The target is a DUF3343 domain-containing protein from Eubacteriales, possibly a single domain of it.

Target sequence: MEYIITFESTSQAVQTERLLTDKGFKVRVMPLPSQINVGCGGCFRLEEQDLEGALRVLSDHQIGGIQVFQKTIVNKRTNYRLYPVNTQEEIEKDEE

Starting nanobody binder, numbered sequentially along the chain: QVQLVESGGGLVQPGGSLRLSCAASGFTLSTYAVNWYRQVPGQGLEWVTSISTKGYTDYADSVKGRFTVSRDNPKSTVSLQMNSLKPEDTGVYYCMAINYFNLGDKHWGQGTQVTVSS

Modelled complex:
């Protein structure tokens, strides 16, 4: 199972790629899939086993403004489902 | 009352072993990733190892092959087995539980001292 992390800018995506690669993650910046219509920078792909580790690295380096999508294949078609990550602002909206 | 409490630290000779425990109370640990950090006096926190909600593990290069992290969700504990300890492993070890997908929820333990010295 794979995940997509999106960024607000290409510059942020490239800086994050360097950081994660330095920590041993195998990631590469790529264009946003056409089914994802939020964010305006690049994105990268992560396997399930690396997701929480990558999120830890982002948290430790105070990298925010990201979104995470779960990539699934249903009937030989790729689907992207928003996988909410905790933020204080989004959590307060959902509770109201 | 939500708490994380580390235990199992102590003084050990180089080459020795310790087993740290991180016990949760007041919340369900099974929905949290658990990270171990350590701090040498005068320096910031250094990440040591992680175990995901699904049991995937990762280790800092400096501890790979020597440390093993595991979790016991029914007992709400995470354990860190530390083997072949070196003087540079000396520090205060903290566990931190985080749910990346709900409420921004982080819980830190108070820390346990590990000292590796002759």
């Amino acid at each position: 199972m794979e995940y997509i992390i999106t960024f607000e800018s290409t510059s942020q995506a490239v800086q994050t790629e360097r950081l994660l690669t330095d920590k041993g993650f195998k990631v590469r910046v790529m264009p946003l899939p056409s089914q994802i219509n939020v964010g305006c920078g690049g994105c990268f792909r992560l396997e399930e086993q690396d997701l929480e580790g990558a999120l830890r690295v982002l948290s430790d380096h105070q990298i925010g403004g990201i979104q995470v999508f779960q990539k699934t294949i249903v009937n030989k078609r790729t689907n992207y489902r928003l996988y909410p990550v905790n933020t204080q602002e989004e959590i307060e909206k959902d509770e109201e | 009352q939500v708490q994380l409490v580390e235990s199992g630290g102590g003084l050990v000779q180089p080459g020795g072993s310790l087993r740290l425990s991180c016990a949760a109370s007041g919340f369900t640990l099974s929905t949290y990733a658990v990270n171990w950090y350590r701090q040498v006096p005068g320096q910031g926190l250094e990440w040591v190892t992680s175990i995901s909600t699904k049991g995937y593990t990762d280790y800092a290069d400096s501890v790979k092959g020597r440390f093993t992290v595991s979790r016991d969700n029914p007992k709400s504990t995470v354990s860190l087995q530390m083997n072949s300890l070196k003087p540079e492993d000396t520090g205060v070890y903290y566990c931190m539980a985080i749910n990346y997908f709900n409420l921004g929820d982080k819980h830190w333990g108070q820390g346990t001292q590990v000292t590796v010295s002759s």

Every structure and every change in binding described here is a computed prediction, not a measurement.

The first candidate carries the binder swaps S52A+Y100L. In CDR2, S52 rests against target E52. In CDR3, Y100 lies across the target's helical residues E52, L55 and R56 and shares a backbone hydrogen bond with its loop residue N86. In the prediction, the pair appears to impair binding, so the starting design remains the running best. No reliable bound structure emerges, and neither swap can be blamed alone.

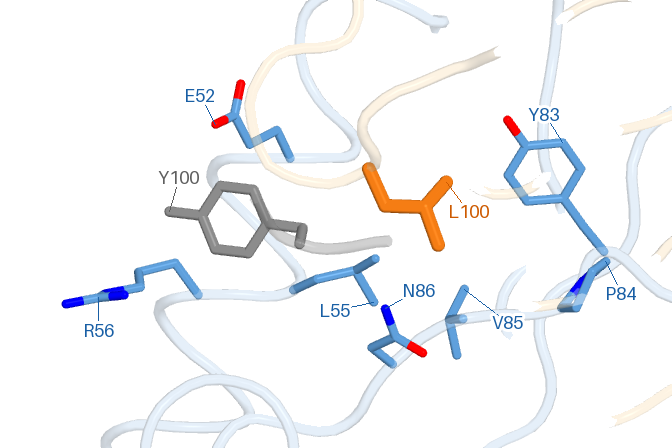
Y100L is shown near target E52, L55, R56 and N86, with the old side chain gray, the new one orange and target residues blue. The close-ups each come from a single predicted structure, whose polar contacts are dashed; the text goes by what most predictions agree on, which may be fewer bonds.

Here F101N is examined, replacing a CDR3 ring that touches target L55, Y83 and V85. Predicted binding is diminished. The variant cannot be placed with confidence, but a small polar amide is probably a poor partner for this largely hydrophobic patch.

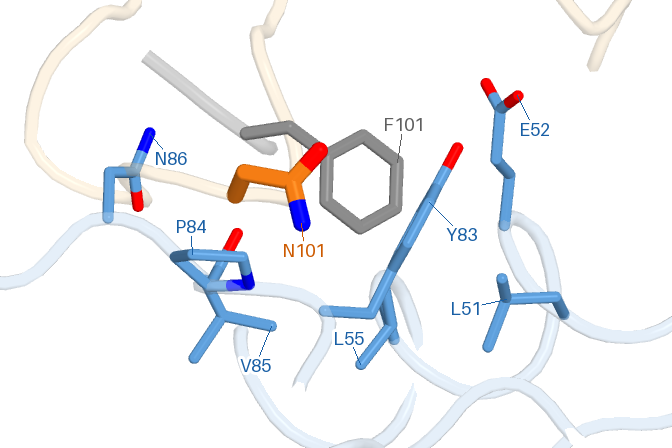
F101N is laid onto the earlier pose, beside target L55, Y83 and V85.

L103S+D105E alters CDR3 where L103 contacts target I91 and D105 grazes target N86. By prediction, it likely favors complex formation by a wide margin, and it becomes the running best. S103 lies against target E90, their backbones hydrogen-bonded, while E105 only brushes target E89. Binder Y100 gains a hydrogen bond to the backbone of target R56, and F101 reaches target E52. The whole loop may be better seated, though the two swaps' contributions cannot be separated.

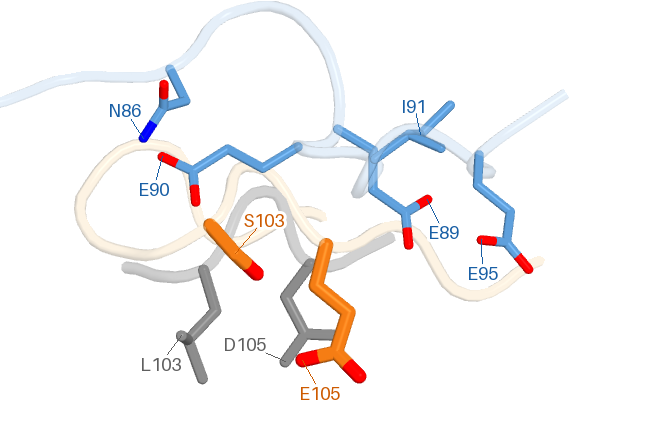
L103S+D105E is shown with target N86, E89, E90 and I91.

In CDR3, K106 makes only glancing contact with target S59 and E89. When K106R is introduced, the modelled complex is about as tight as before, and the swap is not kept. The arginine hydrogen-bonds to target S59 and the backbone of T87. Such bonds replace bonds to water, which may be why they bring no clear gain here.

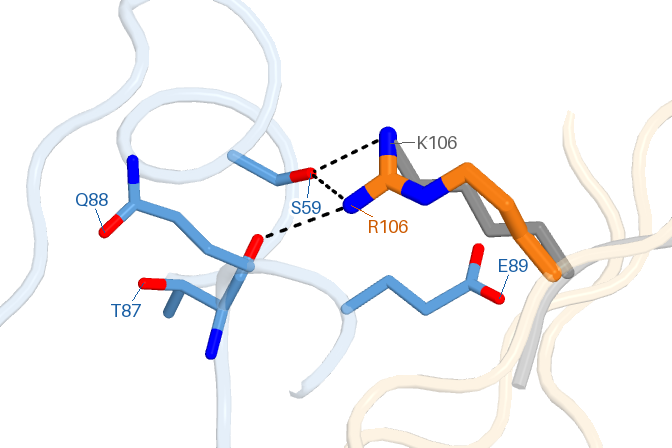
K106R is shown with target S59, T87, Q88 and E89.

Binder G104, also in CDR3, skims target N86, Q88 and E89. When it comes to G104S, predicted binding gets much worse. The serine settles against target N86, but Y100 loses its hydrogen bond to the backbone of target R56. Glycine allows close approaches and backbone angles that other residues resist, so even a small side chain may disturb this loop.

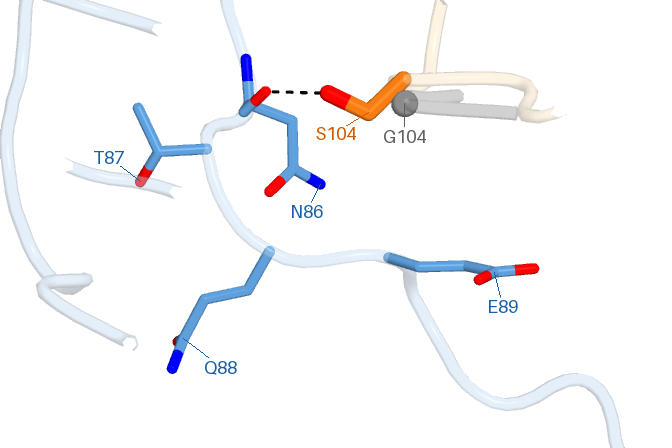
G104S is shown beside target N86, T87, Q88 and E89.

S52A+Y56E changes two CDR2 residues: S52 touches target E52, while Y56 lies against target E48 and Q49 and hydrogen-bonds to E48. The variant's computed interaction loses a great deal of strength against the running best. Its bound geometry is uncertain. Trading a ring for a carboxylate beside acidic E48 plausibly brings repulsion, although S52A may also contribute.

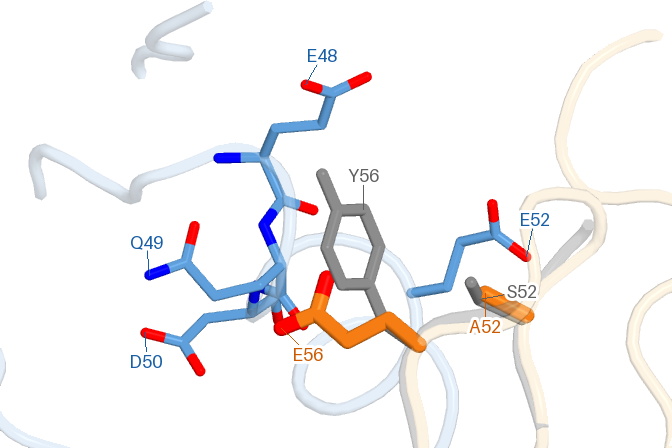
S52A+Y56E is laid onto the earlier pose, near target E48, Q49, D50 and E52.

The next candidate is Y100F+E105R. Y100 covers target E52, L55 and R56 and bonds to the backbones of R56 and N86, whereas E105 scarcely reaches target E89. The pair appears to impair predicted binding severely, and no dependable pose results. Loss of the tyrosine hydroxyl, the probable partner of the R56 backbone, is one explanation, but the charge reversal at binder position 105 cannot be excluded.

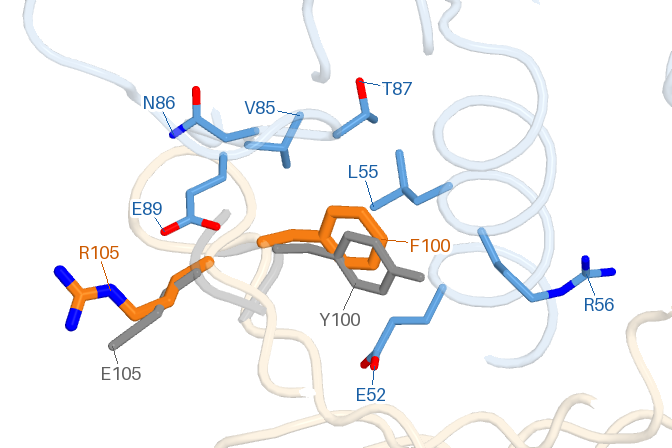
Y100F+E105R is laid onto the earlier pose, with target E52, L55, R56, N86 and E89.

Here Y100I is examined alone, removing that same bridge between the target's helix and loop. Computed binding is greatly diminished, and the new contacts cannot be assigned. This single swap isolates the importance of the tyrosine: a shorter, branched side chain presumably supplies neither its flat surface nor its hydrogen-bonding tip.

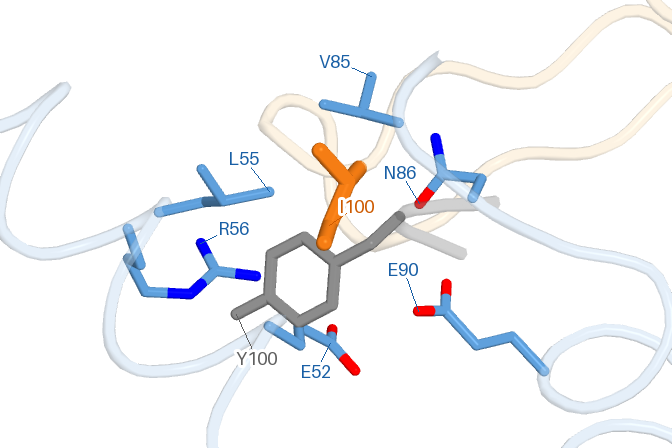
Y100I is shown among target E52, L55, R56, V85 and N86.

S50H+F101Q replaces a CDR2 serine at the fringe of target R56, along with the ring that meets target L51, E52, L55, Y83 and V85. As modelled, it likely disfavors complex formation strongly. No trustworthy arrangement is found. As with F101N, an amide probably suits the hydrophobic patch poorly, though the bulkier histidine may add its own penalty.

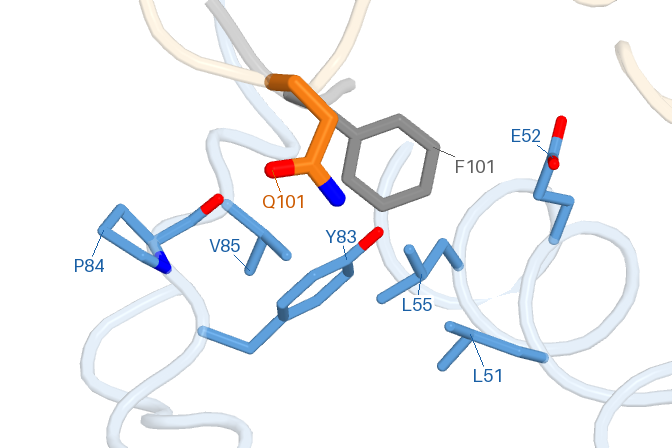
F101Q is laid onto the earlier pose, among target L51, L55, Y83 and V85.

Y56K+S103M replaces the tyrosine that engages target E48 and Q49 and the serine whose backbone pairs with target E90. When these swaps are introduced, the predicted complex is far weaker, and its geometry is unresolved. Lysine might seem a natural partner for E48, but a complementary charge may not make up for a lost ring. The methionine could also be responsible.

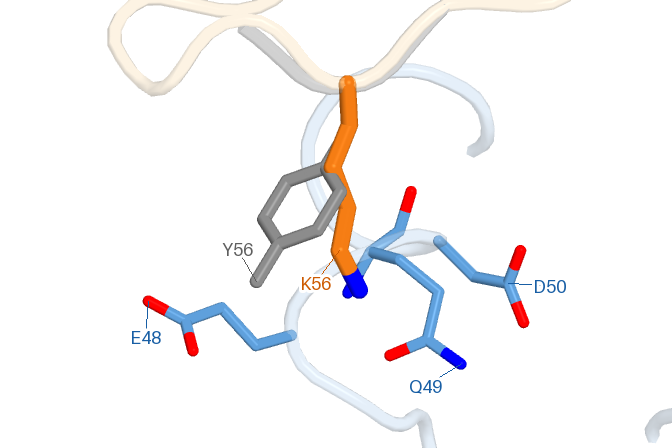
Y56K is laid onto the earlier pose, next to target E48, Q49 and D50.

In CDR2, D58 only just reaches target F25, while in CDR3, S103 still pairs with target E90. Now, with D58Y+S103R, predicted binding gets better, and this candidate becomes the running best. Y58 lies over target E52 and G53 and hydrogen-bonds to the backbones of Q49 and G53, whereas R103 holds no steady contact. The binder shifts: F101 trades target V85 for P84, N35 leaves target R56, and Y100 loses its bond to target N86. The contacts suggest that the new ring exploits the helix surface left open by a glycine, though neither swap is tested alone.

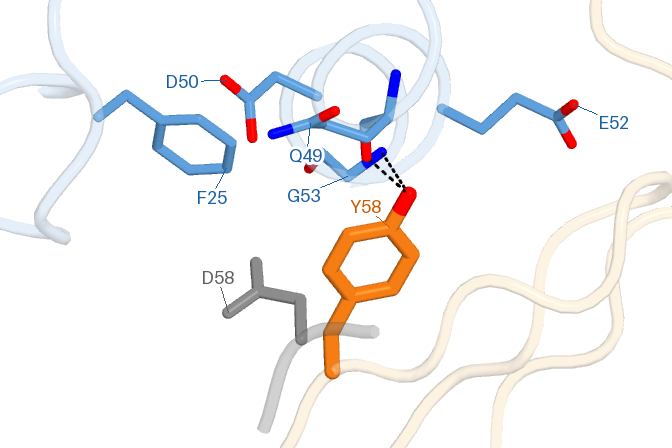
D58Y is shown with target F25, Q49, E52 and G53.

S50D+Y56F alters the serine bordering target R56 and the ring resting on target E48 and Q49. The modelled interaction loses strength against the running best. Yet D50 forms a salt bridge with target R56, F56 keeps the ring's contacts, and a shift in pose restores CDR3 backbone bonds to target N86 and E90. These contacts do not explain the loss; stripping water from the aspartate or removing the hydroxyl may carry a cost.

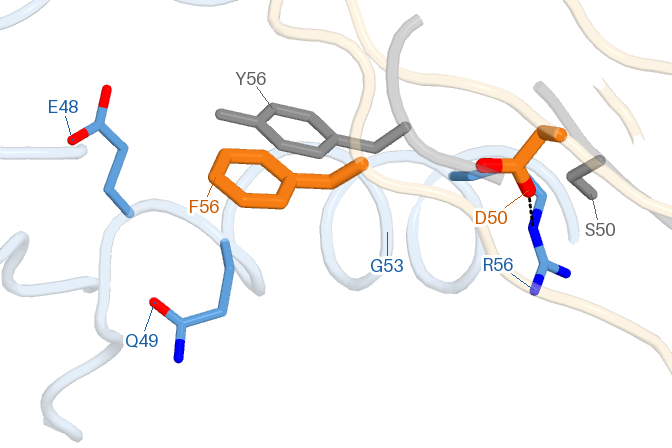
S50D+Y56F is shown with target E48, Q49, G53 and R56.

S52V+Y100W enlarges two binder residues that both touch target E52, the tyrosine also engaging L55 and R56. In the prediction, the pair appears to impair binding greatly. V52 keeps its contact, and in a shifted pose W100 extends to target S59 and T87 and pairs with the backbone of N86, but lacks the hydrogen bond to R56. That missing bond or crowding by the valine may outweigh the broader contact.

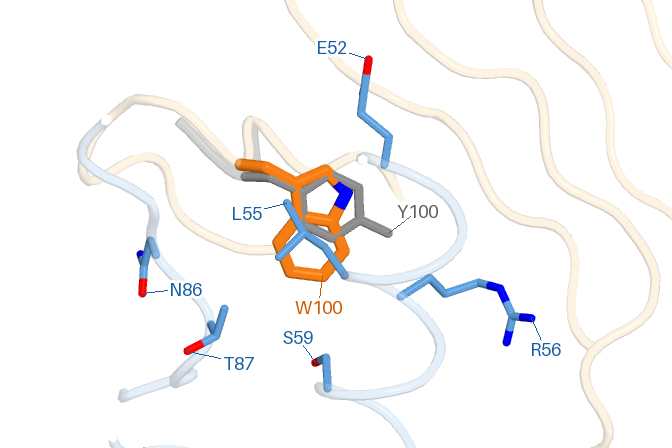
Y100W is shown with the old binder laid onto the new pose, near target E52, L55, R56, S59, N86 and T87.

Here Y56N+Y58E is examined, removing the CDR2 tyrosines that together cover target E48, Q49, E52 and G53. Expected binding is sharply diminished, and no convincing bound structure remains. The likely costs are lost aromatic surface and a new negative charge facing an acidic stretch of helix.

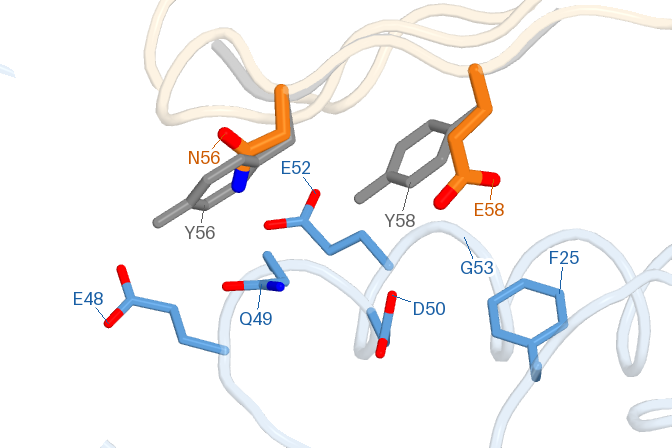
Y56N+Y58E is laid onto the earlier pose, beside target E48, Q49, D50, E52 and G53.

T28R changes a CDR1 residue that has no lasting contact with the target. By prediction, it likely leaves complex formation essentially unaffected, and it is not carried forward. The arginine finds no steady partner either, probably because the position lies outside the binding surface.

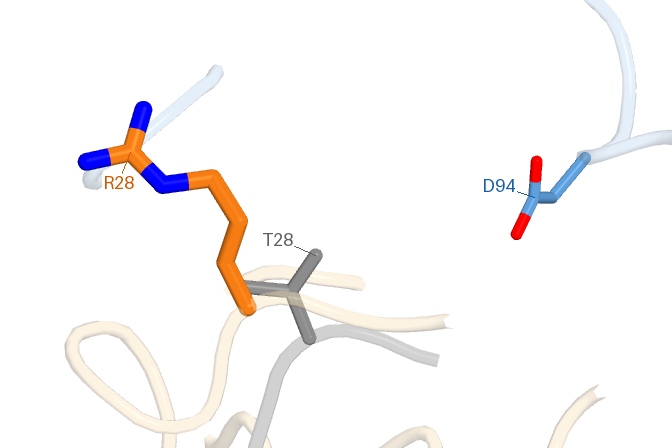
T28R is shown with target D94.

K106R returns, now on a binder carrying Y58 and R103, in which K106 only grazes target S59. When it is introduced, the predicted complex is tighter, and it becomes the running best. R106 hydrogen-bonds to the backbone of target T87 and lies against E89. Binder Y100 and R103 form backbone bonds with target N86 and E90, respectively, and F101 moves from target P84 back to V85, although Y100 no longer rests against target R56. Since this swap makes little difference in the earlier setting, its value here may lie in recovering loop contacts that the earlier binder already has.

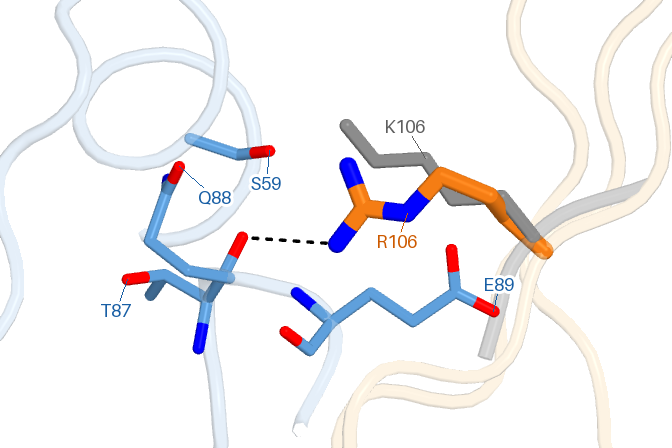
K106R is shown with the old binder laid onto the new pose, near target S59, T87, Q88 and E89.

This candidate is the best overall. It differs from the start by D58Y+L103R+D105E+K106R and is predicted to bind far better, with a confidently modelled interface.

Final sequence: QVQLVESGGGLVQPGGSLRLSCAASGFTLSTYAVNWYRQVPGQGLEWVTSISTKGYTYYADSVKGRFTVSRDNPKSTVSLQMNSLKPEDTGVYYCMAINYFNRGERHWGQGTQVTVSS

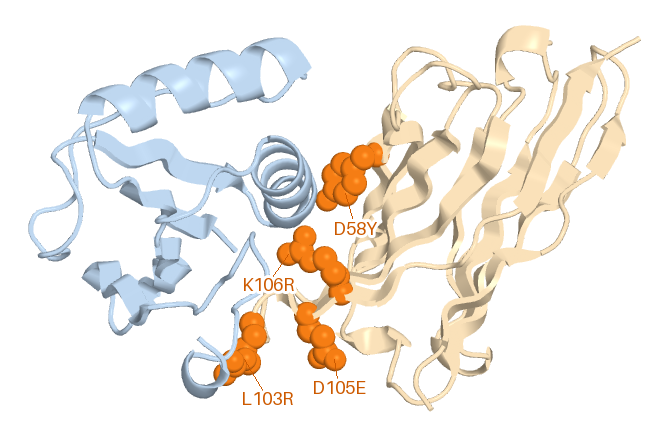
The whole final complex is shown with the target pale blue, the binder pale orange and the side chains that differ from the start as orange spheres.

The predictions favor a binder that covers the target's helical stretch from E48 to D60 with aromatic residues while holding the loop from Y83 to E90. Binder Y100 links the two, and no tested replacement, smaller or larger, appears in an improved design. F101 supplies a hydrophobic ring for target Y83 and V85. In CDR2, tyrosines are favored at 56 and 58, alongside a small serine at 52. Untested but present in the final interface are binder T53 bonding to target E52, K54 pairing with target E48, and framework Y37 and W47 meeting target D60 and R56.

Along the target's loop, the predictions favor backbone hydrogen bonds, with glycine at binder position 104. In the final combination, R103 adds a salt bridge to target E90 and R106 reaches the backbone of target T87. The predictions argue against polar amides at binder position 101, serine at 104 and acidic replacements for the CDR2 tyrosines, though several of these lessons rest on paired swaps. They also caution that an added salt bridge or a larger ring does not ensure a gain, and that the worth of a swap can depend on the rest of the binder.